Tuning a Minibinder Against an RGS Domain

The target is an RGS domain-containing protein from the lizard family Agamidae, and the sequence used may be just one domain of it.

Target sequence: MFTRAVSRLSRKRPPSEINDSDSKPSGSQSNLNGTTRWATSLENLLEDPEGVNRFREFLKREFSEENVLFWIACEEFKKIQDKKQMQTKANDIYMTFLSSKASYQVNVEGQSRLDESILEIPHPLMFQKLQDQIFNLMKYDSYSRFLKSDMFLKLKQAEEQEENSPDAQNAAKRVSRMYNT

Starting binder: QEEEEAEKIFKKYFREIQEEIRKNGSKSEKILEIVEAMLEQLKKKNFSDSRYYRRALRIYFAAKKLLAQ

Backbone model:
Amino acid sequence: MFTRAVSRLSRKRPPSEINDSDSKPSGSQSNLNGTTRWATSLENLLEDPEGVNRFREFLKREFSEENVLFWIACEEFKKIQDKKQMQTKANDIYMTFLSSKASYQVNVEGQSRLDESILEIPHPLMFQKLQDQIFNLMKYDSYSRFLKSDMFLKLKQAEEQEENSPDAQNAAKRVSRMYNT
Amino acid sequence: QEEEEAEKIFKKYFREIQEEIRKNGSKSEKILEIVEAMLEQLKKKNFSDSRYYRRALRIYFAAKKLLAQ
Repeated sequence: MFTRAVSRLSRKRPPSEINDSDSKPSGSQSNLNGTTRWATSLENLLEDPEGVNRFREFLKREFSEENVLFWIACEEFKKIQDKKQMQTKANDIYMTFLSSKASYQVNVEGQSRLDESILEIPHPLMFQKLQDQIFNLMKYDSYSRFLKSDMFLKLKQAEEQEENSPDAQNAAKRVSRMYNT
Repeated sequence: QEEEEAEKIFKKYFREIQEEIRKNGSKSEKILEIVEAMLEQLKKKNFSDSRYYRRALRIYFAAKKLLAQ
């Protein structure tokens, strides 16, 4: 009964409340979707599937796609509850990204490359420190370049042109006039 | 140590690759020249077993694939 899992559950904020991020007092306007939200933070970019796809495409062109793939794999890993599936996925992550023979080896500090002992007793946060390193690597390097890239700027420009199109503005004007009249 | 030196070599050439991408895109033939020089430098220093050499090889083949498109 004196397991750390119980202690951690009782001391950590329960995610079941969902009152944390979903009750944002002011975040329900123009930056909820699209390139503006992506430019606000890397966290926001990675929460949006379209943002992840575009950022992955950018990273692929810079030969660094493994960083976001590793980050995604670690996020998926944390959601696994079945112990056997967790062991299988942990081994897949290790062999794909961390072992000395990994095809998509990421550059993480601690050069242990997760010795076999890390796979002995898998738990949901076993990759967290490495995931944090990769997140920070992307945040202070690739993400900055993404926001300045021709790819991102063209996406932002195309989004702005759609918002300012005569058809979109005419439709908004007709709806507005209907309610005012 | 040896891994630190291999990392330093990799970072130098990777920065050159990033600059070439910024100027001329990821389909630039000069990227292959840069990564070939990186591979040779790592090999000369006996870093062929390092993760940096393996990553440089991956970049080499990825760049060749992009040029074939």

The target site comprises Phe63 and its helical neighbours Arg61, Glu62, Ser64 and Glu66, a loop running from Ser100 to Glu109, and the helical residues Gln111 and Arg145. The binder has 69 residues and three helices. All structures and outcomes here are computed, and none has been confirmed by experiment. Mutations are always in the binder, and each mutant is built on and compared with the baseline, the best design so far.

1. S26M/R51D/R58M/A62T alters a loop and helix 3. Binder Ser26 grazes target Arg61 and Phe63, and binder Ala62 rests on Phe63. Binder Arg51 hydrogen-bonds to target Asn107 and the Val108 backbone, while binder Arg58 forms a salt bridge with target Glu66 and lies against Tyr104. The predicted result is much poorer binding, and the baseline stands. No reliable complex emerges, perhaps because both arginines' polar contacts are removed together.

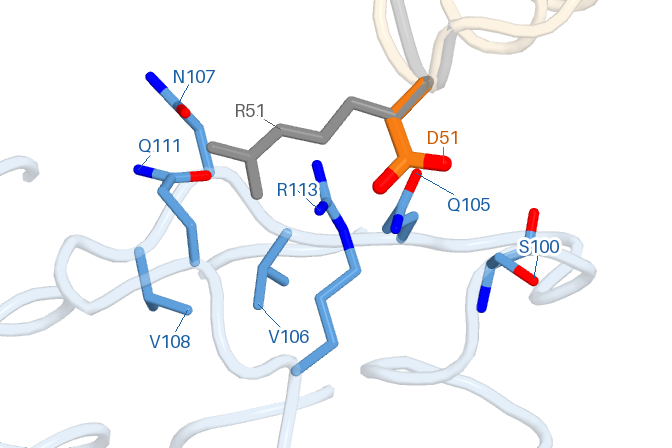
R51D, overlaid on the baseline pose near target Asn107 and Val108, with the old side chain gray, the new one orange and target residues blue. Each close-up shows one of several predicted models, with close polar atoms joined by dashes; a bond that most other predictions lack is treated as absent in the text.

2. I31K/R58K replaces binder Ile31, which meets target Phe63 from helix 2, and shortens binder Arg58, the partner of target Glu66. This likely makes a far looser binder, and it is dropped. Its placement is uncertain. Lysine at 58 keeps the charge, so the stronger suspect is Lys31, which puts a charge where hydrocarbon met an aromatic ring.

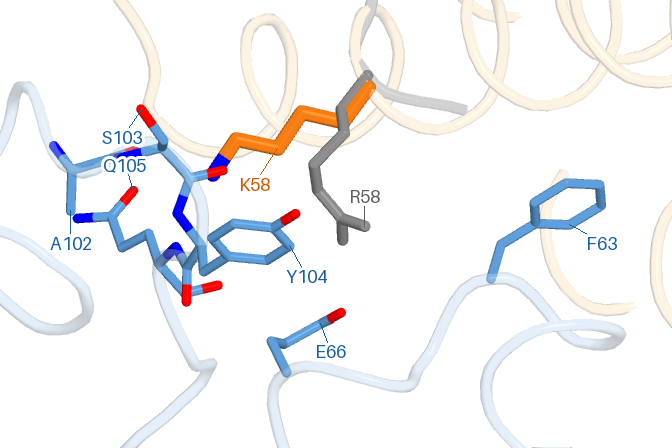
R58K, overlaid on the baseline pose near target Glu66 and Tyr104.

3. Q18R/I31L changes binder Gln18, in helix 1 against target Arg145, and binder Ile31, against target Phe63. The expectation is stronger binding, and this mutant becomes the baseline. Binder Leu31 keeps the Phe63 contact, and binder Arg18 lies against both target Glu62 and Arg145. Binder Arg55 gains a hydrogen bond to target Ser64, while binder Ala63 eases away from Phe63. Acidic Glu62 may offset the repulsion between the arginines at 18 and 145, but neither mutation can be credited alone.

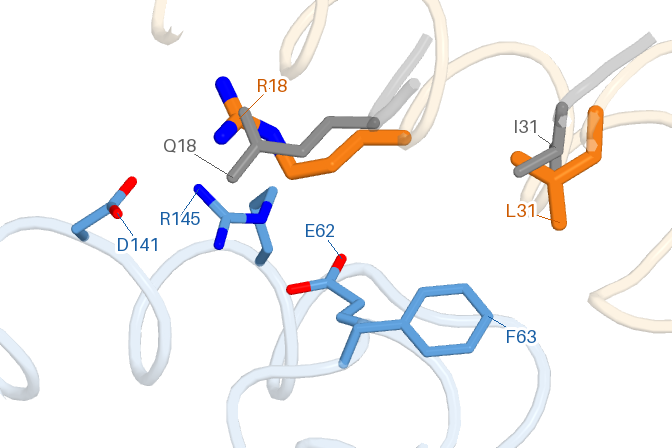
Q18R/I31L beside target Glu62, Phe63 and Arg145.

4. I21W/Y52L/R55N/R58M changes binder Ile21, on target Phe63, and binder Tyr52, hydrogen-bonded to target Asn107. It also replaces binder Arg55 and Arg58, both paired with target Glu66. Predicted affinity comes out far behind the baseline, which stays. The binder finds no convincing position, plausibly because Glu66 loses both partners and tryptophan crowds Phe63.

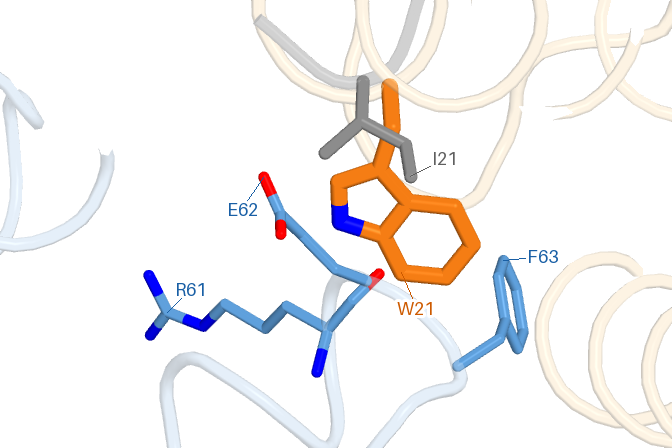
I21W, overlaid on the baseline pose near target Arg61, Glu62 and Phe63.

5. R51K/R54E/R55I/R58S replaces four arginines on helix 3. Binder Arg51 bonds to target Asn107 and Val108, binder Arg54 to target Gln105 and the Ser100 backbone, and binder Arg55 and Arg58 to target Glu66. In the model, binding is much poorer, so the mutant is discarded. No dependable structure results. Most of this face's positive charge and hydrogen-bond donors are gone, a likely cause.

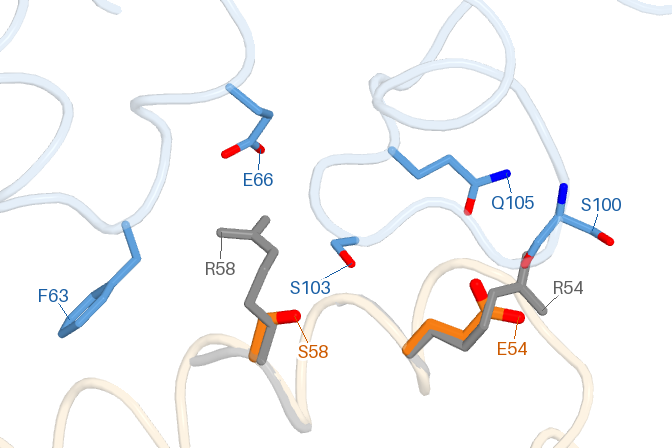
R58S and R54E, overlaid on the baseline pose near target Glu66, Ser100 and Gln105.

6. F14Y/R18N/I21V/A63K mostly concerns helix 1. Binder Phe14 brushes target Glu62 and Ser64, binder Arg18 meets target Glu62 and Arg145, and binder Ile21 and Ala63 touch target Phe63, the alanine only lightly. The binder is predicted to be far looser, and the baseline holds. Without a trustworthy complex, the loss of Arg18 and the new charge near Phe63 are only candidate explanations.

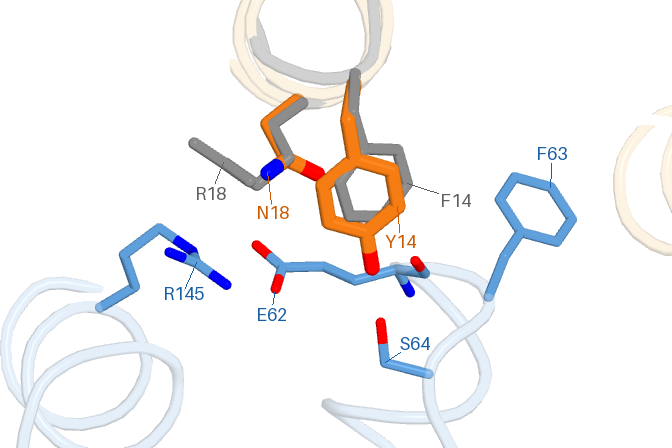
R18N and F14Y, overlaid on the baseline pose near target Glu62, Ser64 and Arg145.

7. R54L/A62K changes binder Arg54, which bonds to target Ser100 and Gln105, and binder Ala62, which sits on target Phe63. The calculation suggests greatly weakened binding, and neither is kept. The docking is unresolved. Leucine's side chain cannot donate hydrogen bonds, and lysine may be too long and polar for the alanine's place.

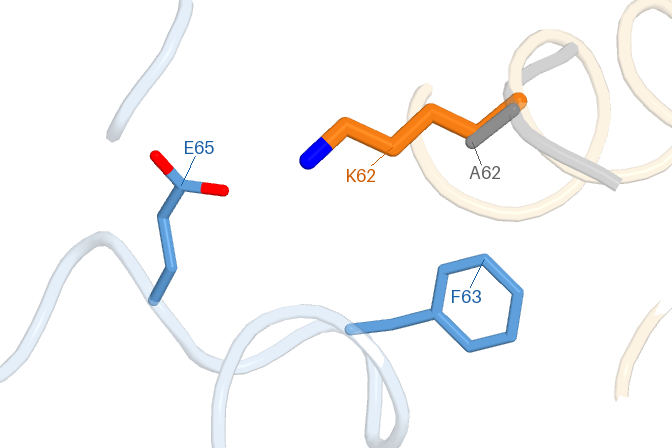
A62K beside target Phe63 and Glu65.

8. I21L/Y52V alters binder Ile21, against target Phe63, and binder Tyr52, which lies on and bonds to target Asn107. Computed affinity falls far behind, leaving the baseline in place. No clear binding mode appears. Valine lacks tyrosine's reach and hydroxyl, though leucine's different branching could also matter.

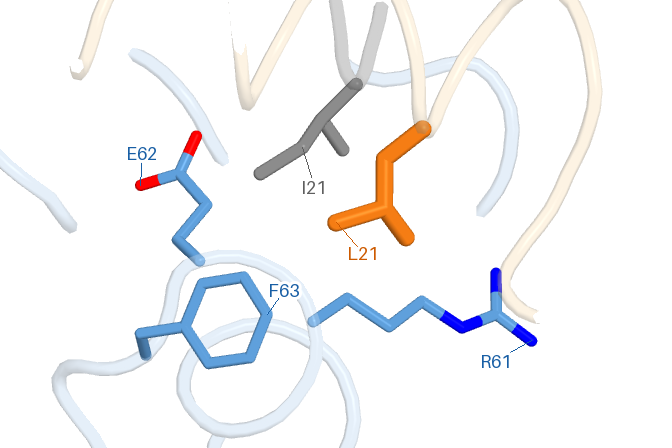
I21L beside target Arg61, Glu62 and Phe63.

9. R51L/Y52F/R54K/R58E changes binder Arg51, Tyr52 and Arg54, all hydrogen-bonded to the target loop, and binder Arg58, paired with target Glu66. The prediction is much poorer binding, and the mutant is set aside. The model cannot place it with confidence. Positions 51 and 52 lose their side-chain donors, and glutamate at 58 probably repels Glu66.

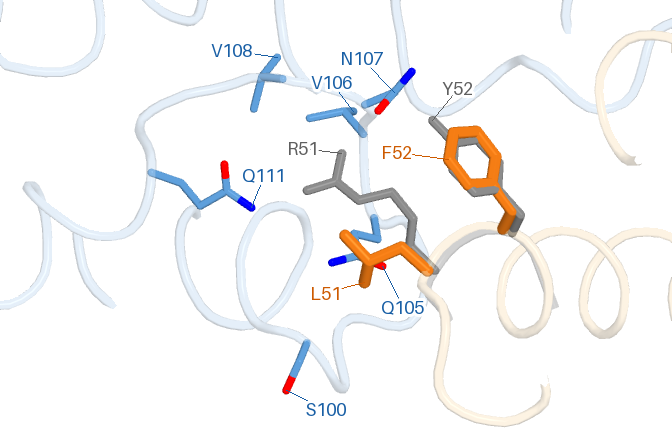
R51L and Y52F, overlaid on the baseline pose near target Gln105, Asn107 and Val108.

10. F14L/I59V shrinks binder Phe14, at the fringe of target Glu62 and Ser64, and binder Ile59, on target Phe63. This likely gives a far looser binder, so the baseline remains. No credible arrangement is found. Even these conservative changes may leave gaps, around Phe63 or within the binder itself.

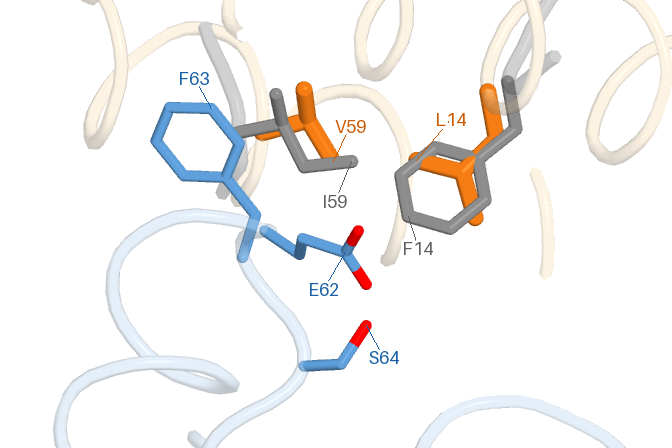
F14L and I59V, overlaid on the baseline pose near target Glu62, Phe63 and Ser64.

11. R18F/R55Q replaces binder Arg18, against target Glu62 and Arg145, and binder Arg55, bonded to target Ser64 and Glu66. Binding is expected to weaken sharply, and both are rejected. The complex is poorly defined. Each mutation removes a positive charge beside a target glutamate, which may explain the loss.

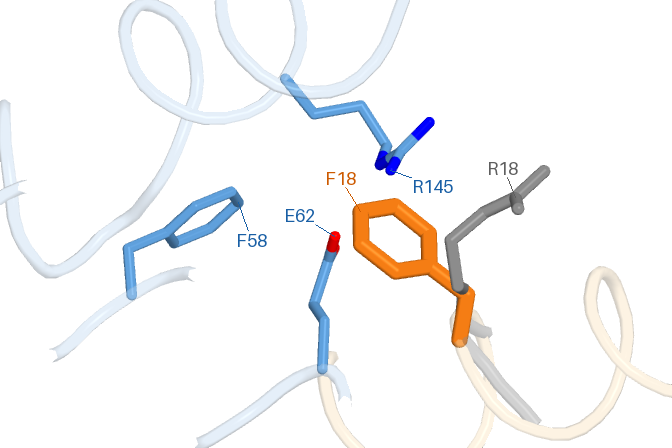
R18F, overlaid on the baseline pose near target Glu62 and Arg145.

12. I17V/R55K shortens binder Ile17, in helix 1 on target Phe63, and binder Arg55, bonded to target Ser64 and Glu66. Predicted affinity comes out ahead, making this the new baseline. Binder Val17 still contacts Phe63. Binder Lys55 keeps the Glu66 salt bridge and hydrogen-bonds to the Phe63 backbone in place of Ser64. Both retain the original chemistry in a smaller side chain, which may let the surfaces fit more closely.

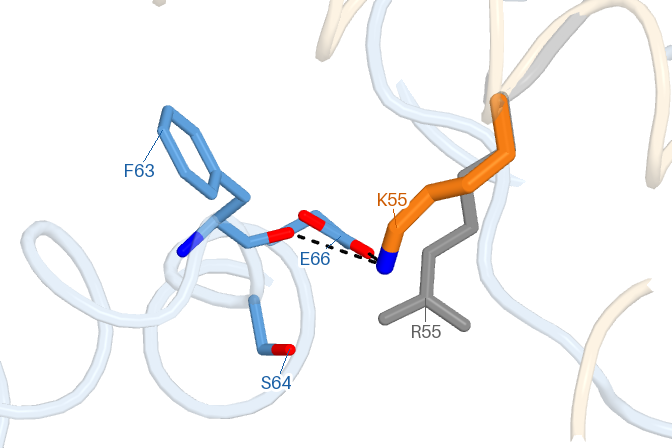
R55K beside target Phe63, Ser64 and Glu66.

13. F14W/I59K enlarges binder Phe14, which skims target Glu62, Phe63 and Ser64, and puts a charge at binder Ile59, on Phe63. The modelled outcome is much poorer binding, and the baseline is retained. No reliable geometry results. Both positions may depend on their original shapes, since smaller residues also fared badly in mutant 10.

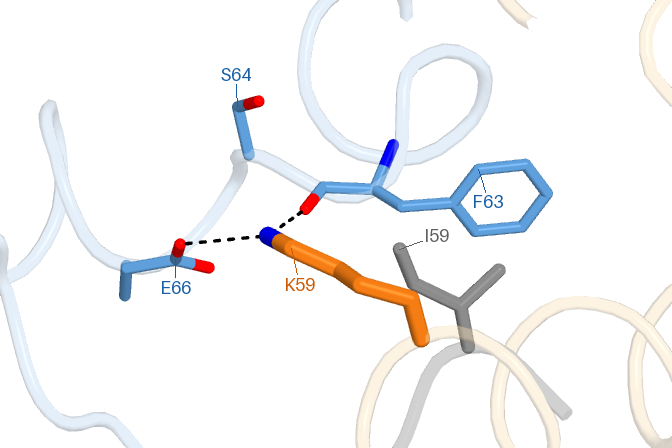
I59K beside target Phe63, Ser64 and Glu66.

14. E7Q/I21V/S26T/R58K changes binder Glu7, which grazes target Asn107, and binder Ile21, on target Phe63. Binder Ser26 bonds to the target Arg61 backbone, and binder Arg58 to target Glu66 and the Ser103 backbone. The result is likely a tighter binder, and it becomes the baseline. In the binder, Gln7 still grazes Asn107, Val21 now rests on Arg61, and Thr26 only brushes Arg61. Binder Lys58 gives up the salt bridge and bonds to the backbones of target Ala102 and Ser103, while binder Glu3 comes near the like-charged target Glu109. These mixed changes do not clearly explain the gain. I21V and R58K also occur in mutants 6 and 2, so those losses probably depend on the accompanying mutations or the earlier background.

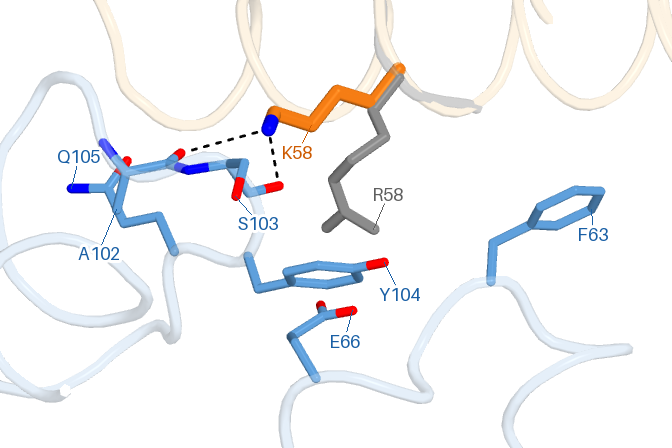
R58K beside target Glu66, Ala102 and Ser103.

15. N24E/R51M changes binder Asn24, in helix 1 with no lasting target contact, and binder Arg51, bonded to target Asn107 and the Val108 backbone. The model points to much weaker binding, and the baseline stays. Binder Glu24 remains out of contact. Binder Met51 lies against target Gln105 and Asn107 without the hydrogen bonds, binder Arg54 no longer presses on target Ser100, and binder Glu3 leaves target Glu109. Nonpolar contact seems a poor substitute for arginine's bonds to this loop.

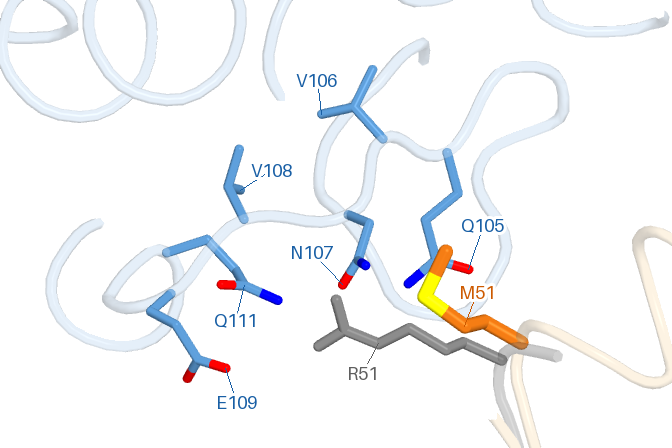
R51M beside target Gln105, Asn107 and Val108.

16. V17L/I59F enlarges binder Val17 and Ile59, both on target Phe63. Computed affinity lands far behind, and the mutant is dropped. Its position on the target is unsettled. The added bulk may overfill the space around the ring.

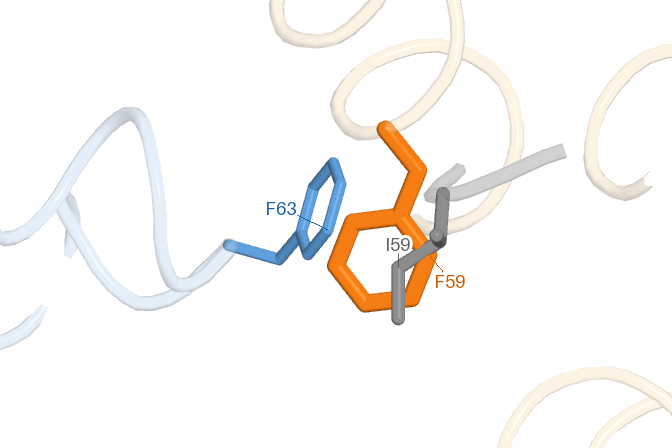
I59F beside target Phe63.

17. N24E/N46G changes binder Asn24 and the binder loop residue Asn46, neither in steady contact with the target. Predicted binding is essentially unaffected, and the baseline is kept. Both new residues stay clear of the interface. Since N24E appears harmless here, R51M is the probable cause of the loss in mutant 15.

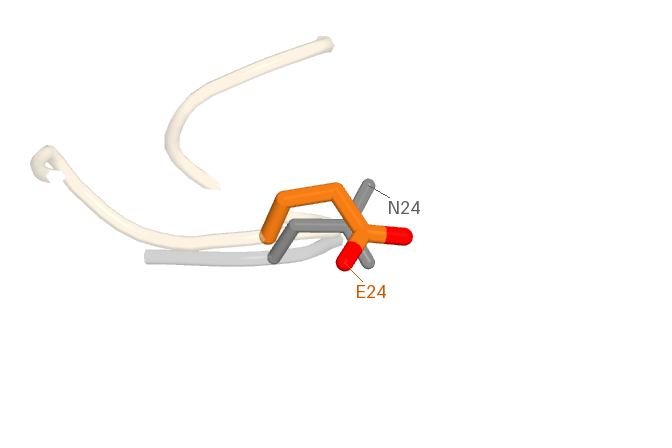
N24E, with no target residue close enough to be drawn.

The best design is mutant 14, which carries E7Q/I17V/Q18R/I21V/S26T/I31L/R55K/R58K. It has a confidently modelled interface and is predicted to bind far better than the starting binder.

Final binder: QEEEEAQKIFKKYFREVREEVRKNGTKSEKLLEIVEAMLEQLKKKNFSDSRYYRKALKIYFAAKKLLAQ

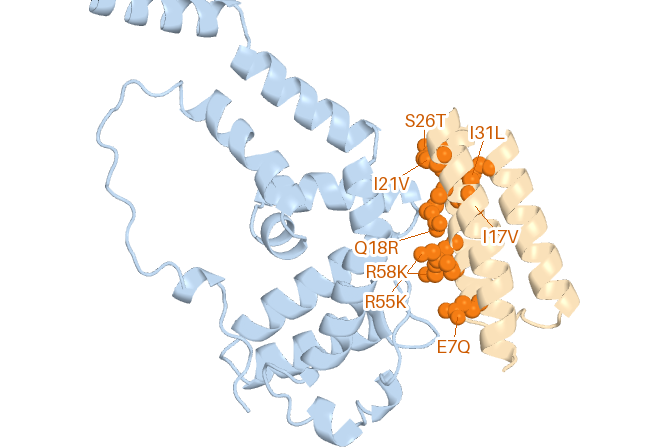
The final complex, with the target pale blue, the binder pale orange and side chains that differ from the start as orange spheres.

The predictions favor a snug nonpolar cradle for target Phe63, built from binder Val17, Leu31, Ile59 and Ala62, with binder Val21 alongside on target Arg61. Around it they favor positive side chains on the binder: Arg18 by target Glu62, Lys55 on target Glu66, and Lys58 on the backbones of target Ala102 and Ser103. The target loop also appears to want long hydrogen-bond donors, with binder Arg54 reaching Ser100 and Gln105 and binder Arg51 reaching Asn107 and Val108. The evidence is clearest for Arg51, as the other preferences rest on mutations made in groups.

The predictions disfavor charge or much added bulk in the cradle, and neutral or acidic replacements for those positive residues. Every mutant that alters binder Phe14, Tyr52 or Ile59 also fares badly, so these are best left alone, whereas binder positions 24 and 46 appear tolerant of change.